Interviewer: The target is a PIN domain-containing protein: MSEIIMDTNILCSGLYSASGASFKILEHLAAGRIRLALSTPLLFEYEDVLKRNQTKLNLLDEDIDVVLDNLCAFSRFQKVYFLWRPYLPDAKDDLVLELAVAAKVKTVVTHNLKDFVGIDKFGVEAIVPKTLLERL

The starting nanobody, numbered sequentially along its chain, is: EVQLVESGGGLVQPGGSLTLSCAASGSSISIYDMAWYRQAPGKKRELVAGIRRTGKTSYMDSVKGRFTISRDNAKNSVYLQMNSLRAEDTAVYYCAARGEYSFLYDYWGQGTLVTVSS

The predicted pose of the binder on its target:
Amino acid sequence: MSEIIMDTNILCSGLYSASGASFKILEHLAAGRIRLALSTPLLFEYEDVLKRNQTKLNLLDEDIDVVLDNLCAFSRFQKVYFLWRPYLPDAKDDLVLELAVAAKVKTVVTHNLKDFVGIDKFGVEAIVPKTLLERL
Amino acid sequence: EVQLVESGGGLVQPGGSLTLSCAASGSSISIYDMAWYRQAPGKKRELVAGIRRTGKTSYMDSVKGRFTISRDNAKNSVYLQMNSLRAEDTAVYYCAARGEYSFLYDYWGQGTLVTVSS
């Protein structure tokens, strides 16, 4: 069973279209075929992205709570003690990398590979949803 | 595994009221979150109201105070009371069900048409 970290753009695109690779990742999570590593800061980023896109995603407030509850149910929580050091161009992406290192998870799934250039030196790779699905 | 059949649609004047019903079969709705969606011609389907298996309700902003969703698990049915109807409420209304640990609504009825016109 593969364990991954999921960037916020995967969640948003997965809920936007049921026909895409990101939604298939959500289905695999729900079925227990892949496992998600999660931290408290990343969970807050998930909530923020859902609220900012609430109308576009056709979500009621209760639906956001259901999505977050399900993500927690499918996840292994990793406590991360951050001493923030900017490494990546966007500081929000640093919390994803730091979670991967702390949780010993090798795979970050994202639509934006360019945001994670250089993470291979930490033993972590960034891949797009299609690449993850091909490995399953 | 749950089948949903909507009823109660029809023609109604602006300011009028209508009650939609959703009869479920094949499974008890007690294990599902339930919702009403609607789709107007040429527009994408939108979530109107939801009711969890706990009874907790949520509404889109444009219908708050006018629409009420309810469930009756003993009758295996979900209802949408629509008051103060407006022309923009004209749509096909769909009942939908979401199981525990589902991210989206997986089960859908075939819809019932509501027309708000003079």

Designer: Every structure and binding effect here is computed, and none is measured.

Interviewer: The first step is Y101G. The binder's Tyr101, in CDR3, rests against the target's Ala73 and Phe74. In the model, does this swap tighten or loosen the complex?

Designer: It loosens the modelled complex greatly, and no reliable pose emerges. Glycine removes the aromatic ring and makes the backbone more flexible, and either could be responsible. The starting design remains the parent, the one we build on.

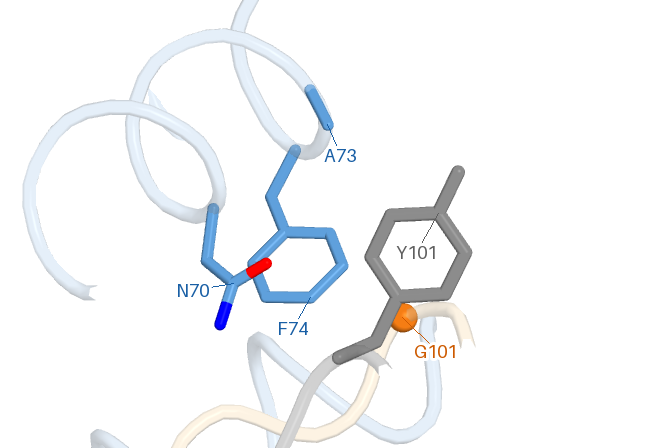
Y101G, with the old side chain in gray, the new residue in orange, and the target's Asn70, Ala73 and Phe74 in blue. The close-ups each come from a single predicted structure, whose polar contacts are dashed; some don't hold up in repeat predictions, and the text doesn't count them.

Interviewer: Tyr59 in the binder's CDR2 only grazes the target's Leu60. Tell me plainly whether Y59F helps or harms predicted binding.

Designer: Neither, really. Phe59 grazes Leu60 too, although the binder's Phe103 loses its contact with the target's Leu15. The tyrosine hydroxyl seems to contribute little, and the parent stays.

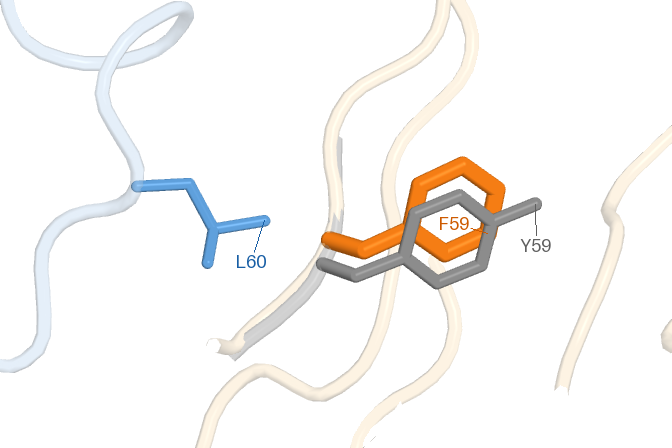
Y59F beside the target's Leu60.

Interviewer: Next, S58G comes with Y101G. Ser58 in CDR2 lies against the target's Leu60 and Glu62, and Tyr101 against Ala73 and Phe74. Is this variant predicted to be a stronger or weaker binder than the parent?

Designer: Stronger in the model, so it becomes the parent. Gly58 just brushes Leu60 and Glu62, and Gly101 brushes the target's Ala30, Asn70 and Phe74. The binder's framework Leu47 gains packing against the target's Asn58 and Leu59. Since Y101G alone fares badly, S58G makes the difference here, perhaps by letting the framework settle closer. Whether it would help alone is unknown.

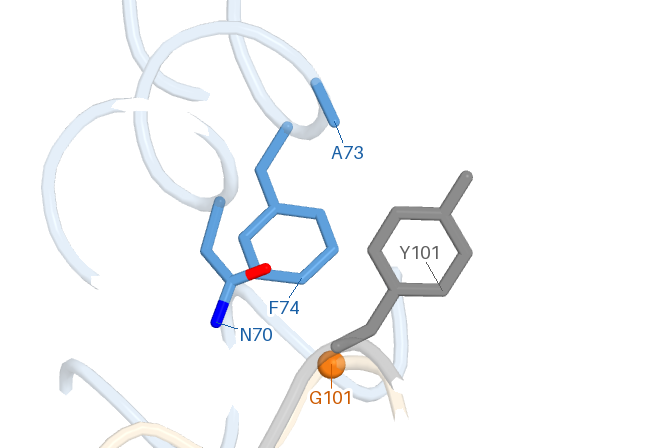
Y101G near the target's Asn70, Ala73 and Phe74.

Interviewer: Now take D33F with F103L. Asp33 in CDR1 hardly reaches the target's Val66, while Phe103 in CDR3 nestles among the target's Leu26, Val67, Asn70, Leu71 and Phe74. Does the pair sacrifice binding strength?

Designer: Yes, much of the predicted strength is lost, and the binder has no dependable placement. Leucine may underfill that largely hydrophobic pocket, or a ring at 33 may crowd the interface. This step cannot separate the two.

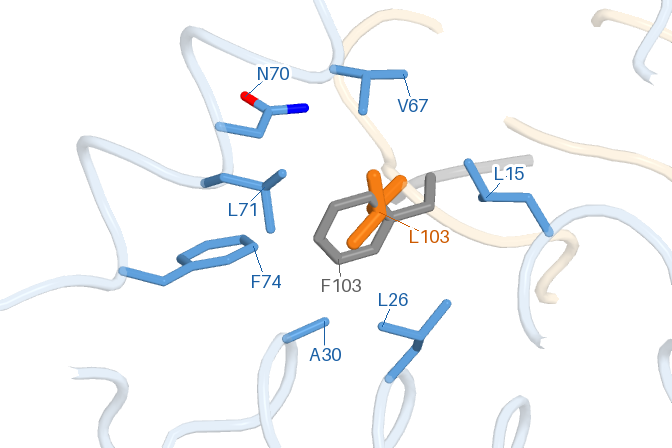
F103L among target residues including Leu26, Val67, Leu71 and Phe74.

Interviewer: Arg98 in CDR3 forms a salt bridge with the target's Asp63 and leans on Val66. Does R98K tighten or loosen the computed complex?

Designer: It loosens it sharply, leaving the predicted pose uncertain. Lysine keeps the positive charge, so charge alone appears insufficient. Arginine's longer reach and flat guanidinium group, which can donate paired hydrogen bonds to a carboxylate, probably suit Asp63 better.

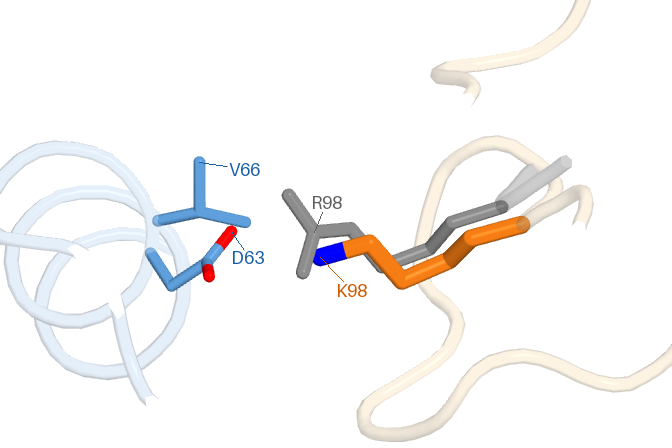
R98K with the target's Asp63 and Val66.

Interviewer: R98F replaces that same partner of Asp63 and Val66, and it comes with S102H. The binder's Ser102 hydrogen-bonds through its backbone to the target's Asn70. Do these swaps help or harm?

Designer: They harm predicted binding badly, with no trustworthy pose to inspect. Phenylalanine cannot form a salt bridge, which is a plausible cause, but the bulkier histidine may contribute as well.

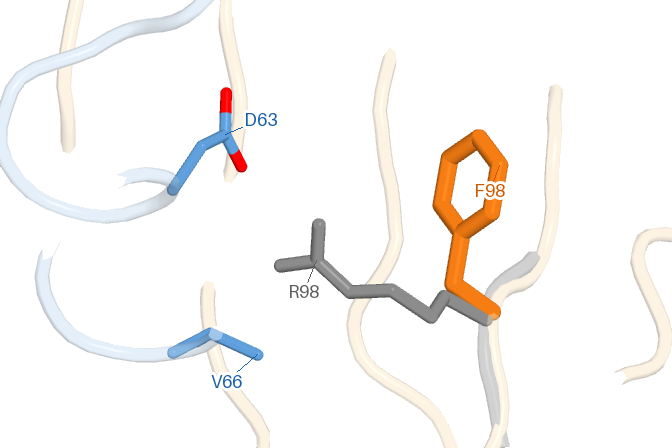
R98F, with the variant laid onto the earlier design's pose, beside the target's Asp63 and Val66.

Interviewer: Then comes G58K with S102A. The binder's Gly58 lightly touches the target's Leu60 and Glu62, and Ser102 has its backbone bond to Asn70. Is this stronger or weaker than the parent?

Designer: Far weaker, by prediction, and the model settles on no clear arrangement. Lysine might seem a good match for Glu62, but there may be no room for it. Alanine can still make a backbone bond, so I suspect the lysine, though the pair doesn't prove it.

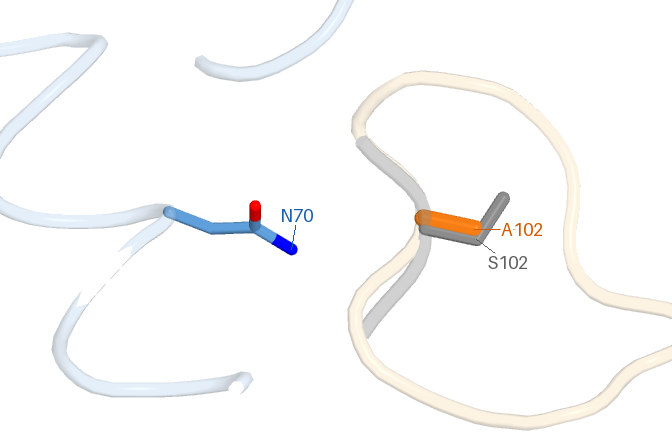
S102A next to the target's Asn70.

Interviewer: G58N changes only that glycine near the target's Leu60 and Glu62. Does it sacrifice binding strength?

Designer: Yes, predicted strength falls steeply, and the new contacts can't be read with confidence. With glycine outdoing serine, and both the asparagine and lysine variants faring poorly, I infer that position 58 needs to stay very small for the surfaces to meet.

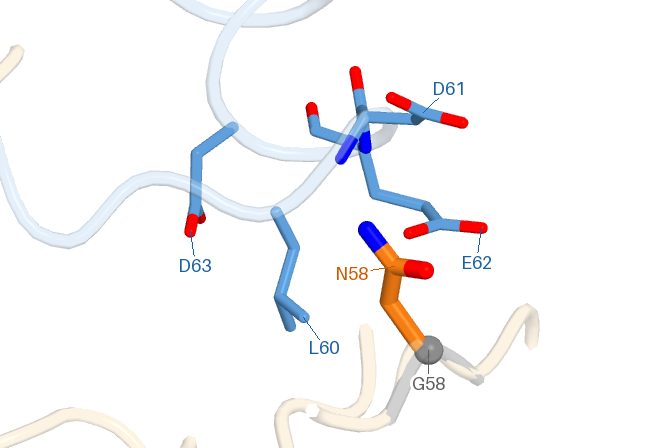
G58N, with the variant laid onto the earlier design's pose, near the target's Leu60, Asp61, Glu62 and Asp63.

Interviewer: Tyr105 in CDR3 makes only glancing contact with the target's Asp63. Does Y105R tighten or loosen the modelled complex?

Designer: It loosens it greatly, and no convincing pose is predicted, even though arginine could in principle pair with aspartate. So faint a contact doesn't explain the loss. The tyrosine may support the shape of CDR3.

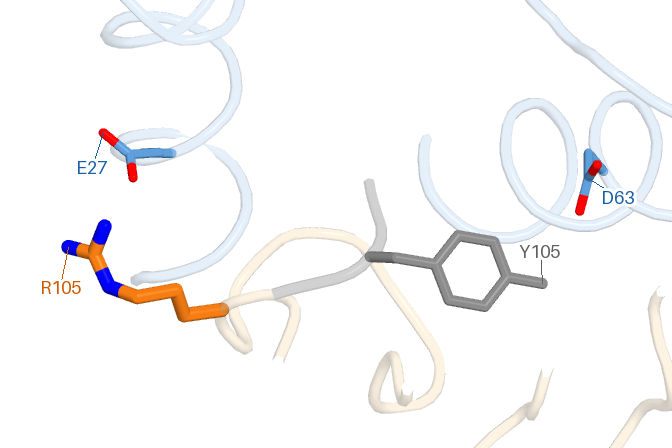
Y105R, with the variant laid onto the earlier design's pose, alongside the target's Glu27 and Asp63.

Interviewer: Thr57 in CDR2 is just within reach of the target's Glu62. Plainly, does T57K help or harm?

Designer: Neither, as far as the prediction goes. Lys57 still only skims Glu62 and forms no salt bridge, so the added charge apparently goes unused. The parent keeps threonine.

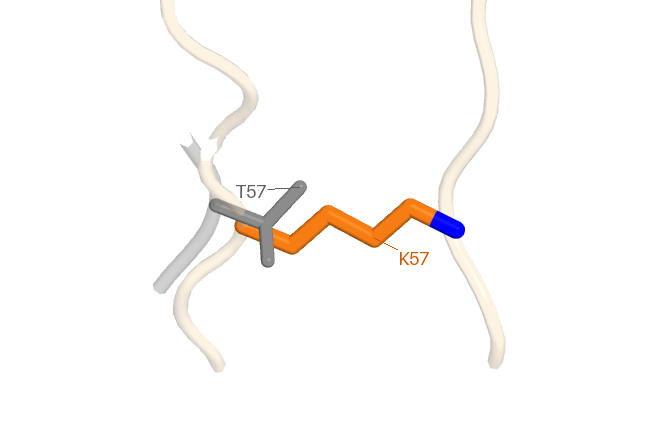
T57K, with no target residue close enough to be drawn.

Interviewer: G50M and R52F arrive together in CDR2. Gly50 scarcely meets the target's Leu60, and Arg52 lies against Glu62. Is the variant a stronger or weaker binder?

Designer: Much weaker in the model, with no well-defined pose. Methionine may crowd the approach to Leu60, while phenylalanine removes a positive charge facing an acidic stretch of the target. Either or both could matter.

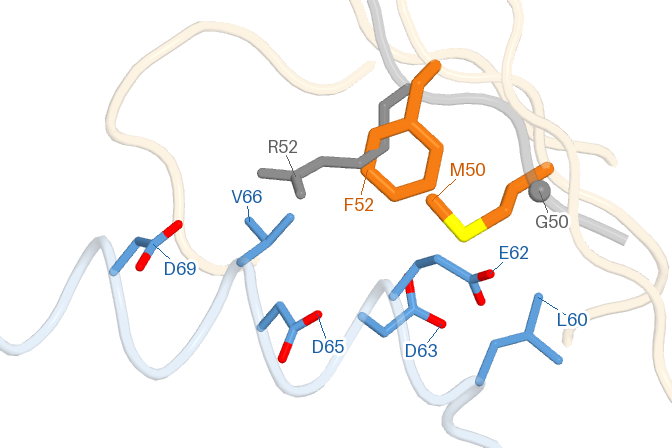
R52F and G50M with target residues including Leu60, Glu62, Asp63 and Val66.

Interviewer: R98G removes the binder side chain that bridges to the target's Asp63 and touches Val66. Does that sacrifice strength?

Designer: Yes, the computed loss is large, and the placement is again unreliable. Lysine, phenylalanine in a pair, and now glycine all fare badly here, which suggests that both the charge and the shape of arginine matter.

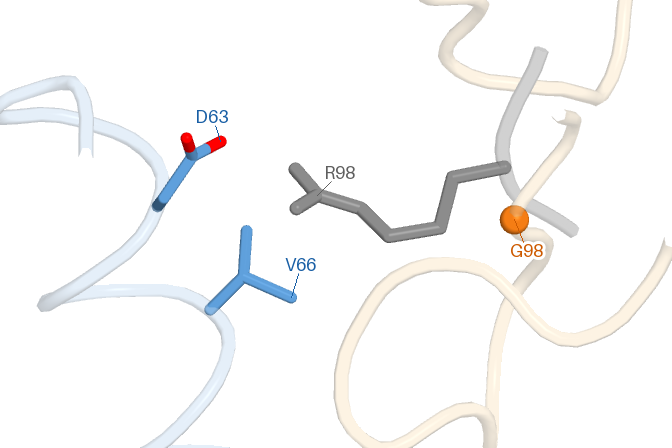
R98G beside the target's Asp63 and Val66.

Interviewer: The binder's Phe103 sits among the target's Leu26, Val67, Asn70, Leu71 and Phe74. Does F103W tighten or loosen the complex?

Designer: It tightens the modelled complex, and this variant becomes the parent. Trp103 keeps those contacts and adds a hydrogen bond to the backbone of Leu26. Its larger ring probably fills the space between the helices more fully, and the indole NH supplies a donor that phenylalanine lacks.

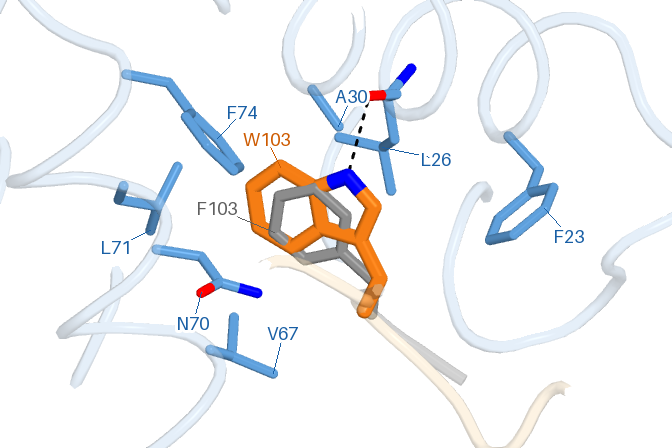
F103W among target residues including Phe23, Leu26, Val67, Leu71 and Phe74.

Interviewer: On that parent, G50A is paired with R98K. Gly50 is at the edge of the target's Leu60, and Arg98 still engages Asp63 and Val66. Does the pair help or harm?

Designer: It harms predicted binding severely, and the binder adopts a different pose. Ala50 now rests on the target's Phe74, while Lys98 leaves Asp63 and merely brushes Ala30 and Asn70. That fits Arg98 helping to set the orientation, although alanine may share the blame.

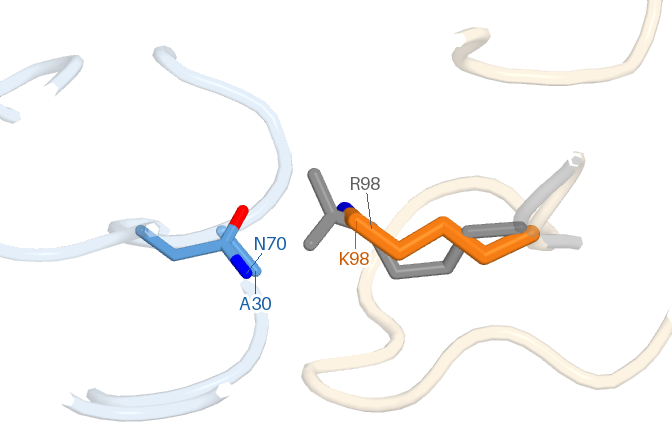
R98K, with the old binder laid onto the new pose, near the target's Ala30 and Asn70.

Interviewer: T57A shortens the binder threonine that skims the target's Glu62. Is this variant stronger or weaker than the parent?

Designer: Stronger, the model predicts, so Ala57 is carried forward. It has the same marginal contact with Glu62, which leaves the gain unexplained. Removing a branched side chain might let CDR2 sit more comfortably, but lysine is also unbranched and brings no gain in the earlier parent, so small size may matter more.

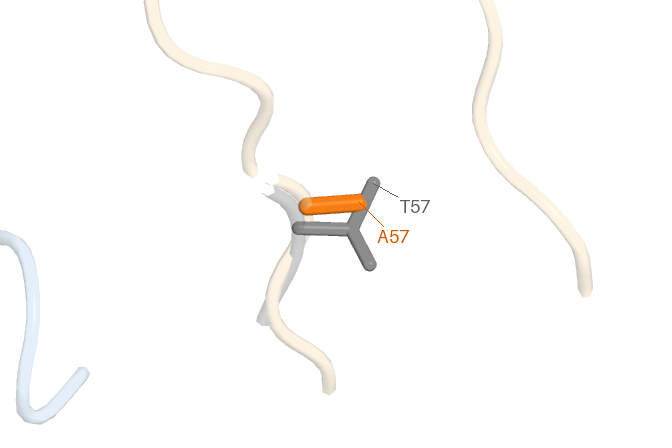
T57A, with no target residue near enough to appear.

Interviewer: In this parent, Trp103 contacts the target's Phe23, Leu26, Val67, Asn70, Leu71 and Phe74, and bonds to the Leu26 backbone. Does W103F sacrifice strength?

Designer: Yes, predicted strength drops. Phe103 retains most of the packing but loses Phe23 and the hydrogen bond. This supports the idea that the indole's size and donor are useful, and tryptophan stays.

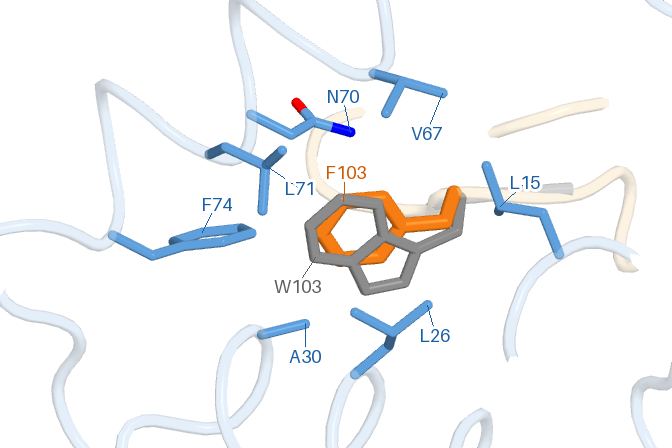
W103F among target residues including Leu15, Leu26, Val67, Leu71 and Phe74.

Interviewer: Now S102A comes alone, at the binder residue whose backbone bonds to the target's Asn70. Does it tighten or loosen the complex?

Designer: Neither; the modelled complex is about as tight as before, and the parent keeps serine. Ala102 makes the same backbone bond, so the hydroxyl looks dispensable. That also points to lysine as the trouble in the G58K and S102A pair, though the parent differs.

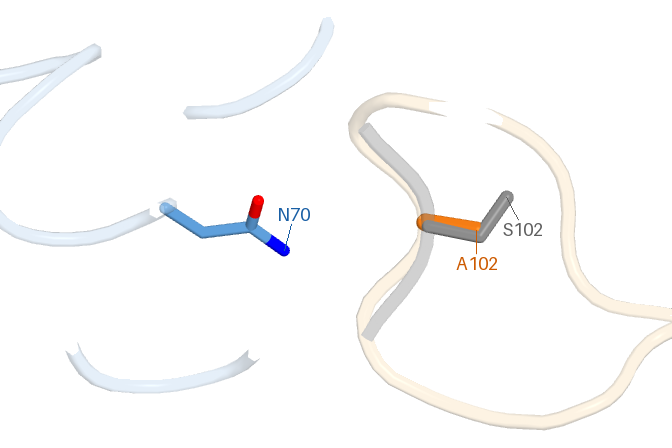
S102A with the target's Asn70.

Interviewer: Which design comes out best overall?

Designer: The one carrying T57A, S58G, Y101G and F103W, which is predicted to bind far better than the start and has a confidently modelled interface. Its sequence is: EVQLVESGGGLVQPGGSLTLSCAASGSSISIYDMAWYRQAPGKKRELVAGIRRTGKAGYMDSVKGRFTISRDNAKNSVYLQMNSLRAEDTAVYYCAARGEGSWLYDYWGQGTLVTVSS

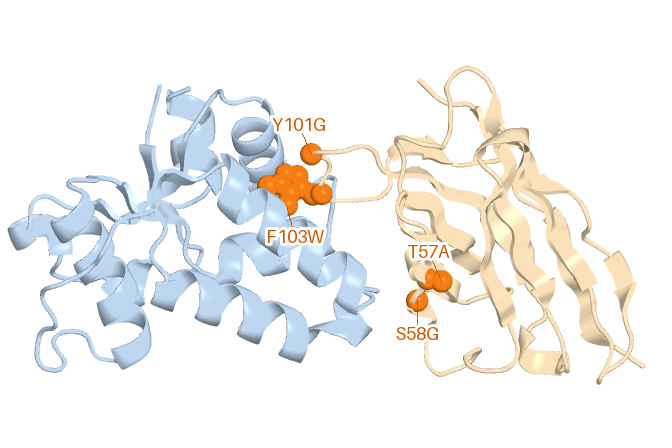
The whole final complex, with the target in pale blue, the binder in pale orange, and side chains that differ from the start as orange spheres.

Interviewer: So what does this target want from a binder?

Designer: The predictions favor two anchors in CDR3. One is tryptophan at 103, a large aromatic that fills the hydrophobic pocket between the target's helices and bonds to the Leu26 backbone. The other is arginine at 98, paired with the target's Asp63 and resting on Val66. Nearby, the binder's Leu104 covers the target's Leu15 and Phe23, and position 102 holds Asn70 through its backbone, with either serine or alanine.

The framework contributes too. Its Arg45 and Leu47 make backbone hydrogen bonds to the target's Asn58, and its Leu47 and Met60 lie against the target's Leu60. In CDR2, Arg52 and Lys56 meet the target's Glu62. None of these is swapped alone, so their roles are read from the modelled structure. The predictions also favor small residues in that loop, alanine at 57 and glycine at 58, and glycine at 101 does well only alongside Gly58.

They argue against replacing Arg98, even with lysine, and against shrinking the ring at 103, enlarging position 58 or trading Tyr105 for arginine. Added bulk at 33 or 50 is suspect, though it appears only in paired swaps. And although this face of the target has an acidic patch, no variant that adds a positive charge near it improves predicted binding.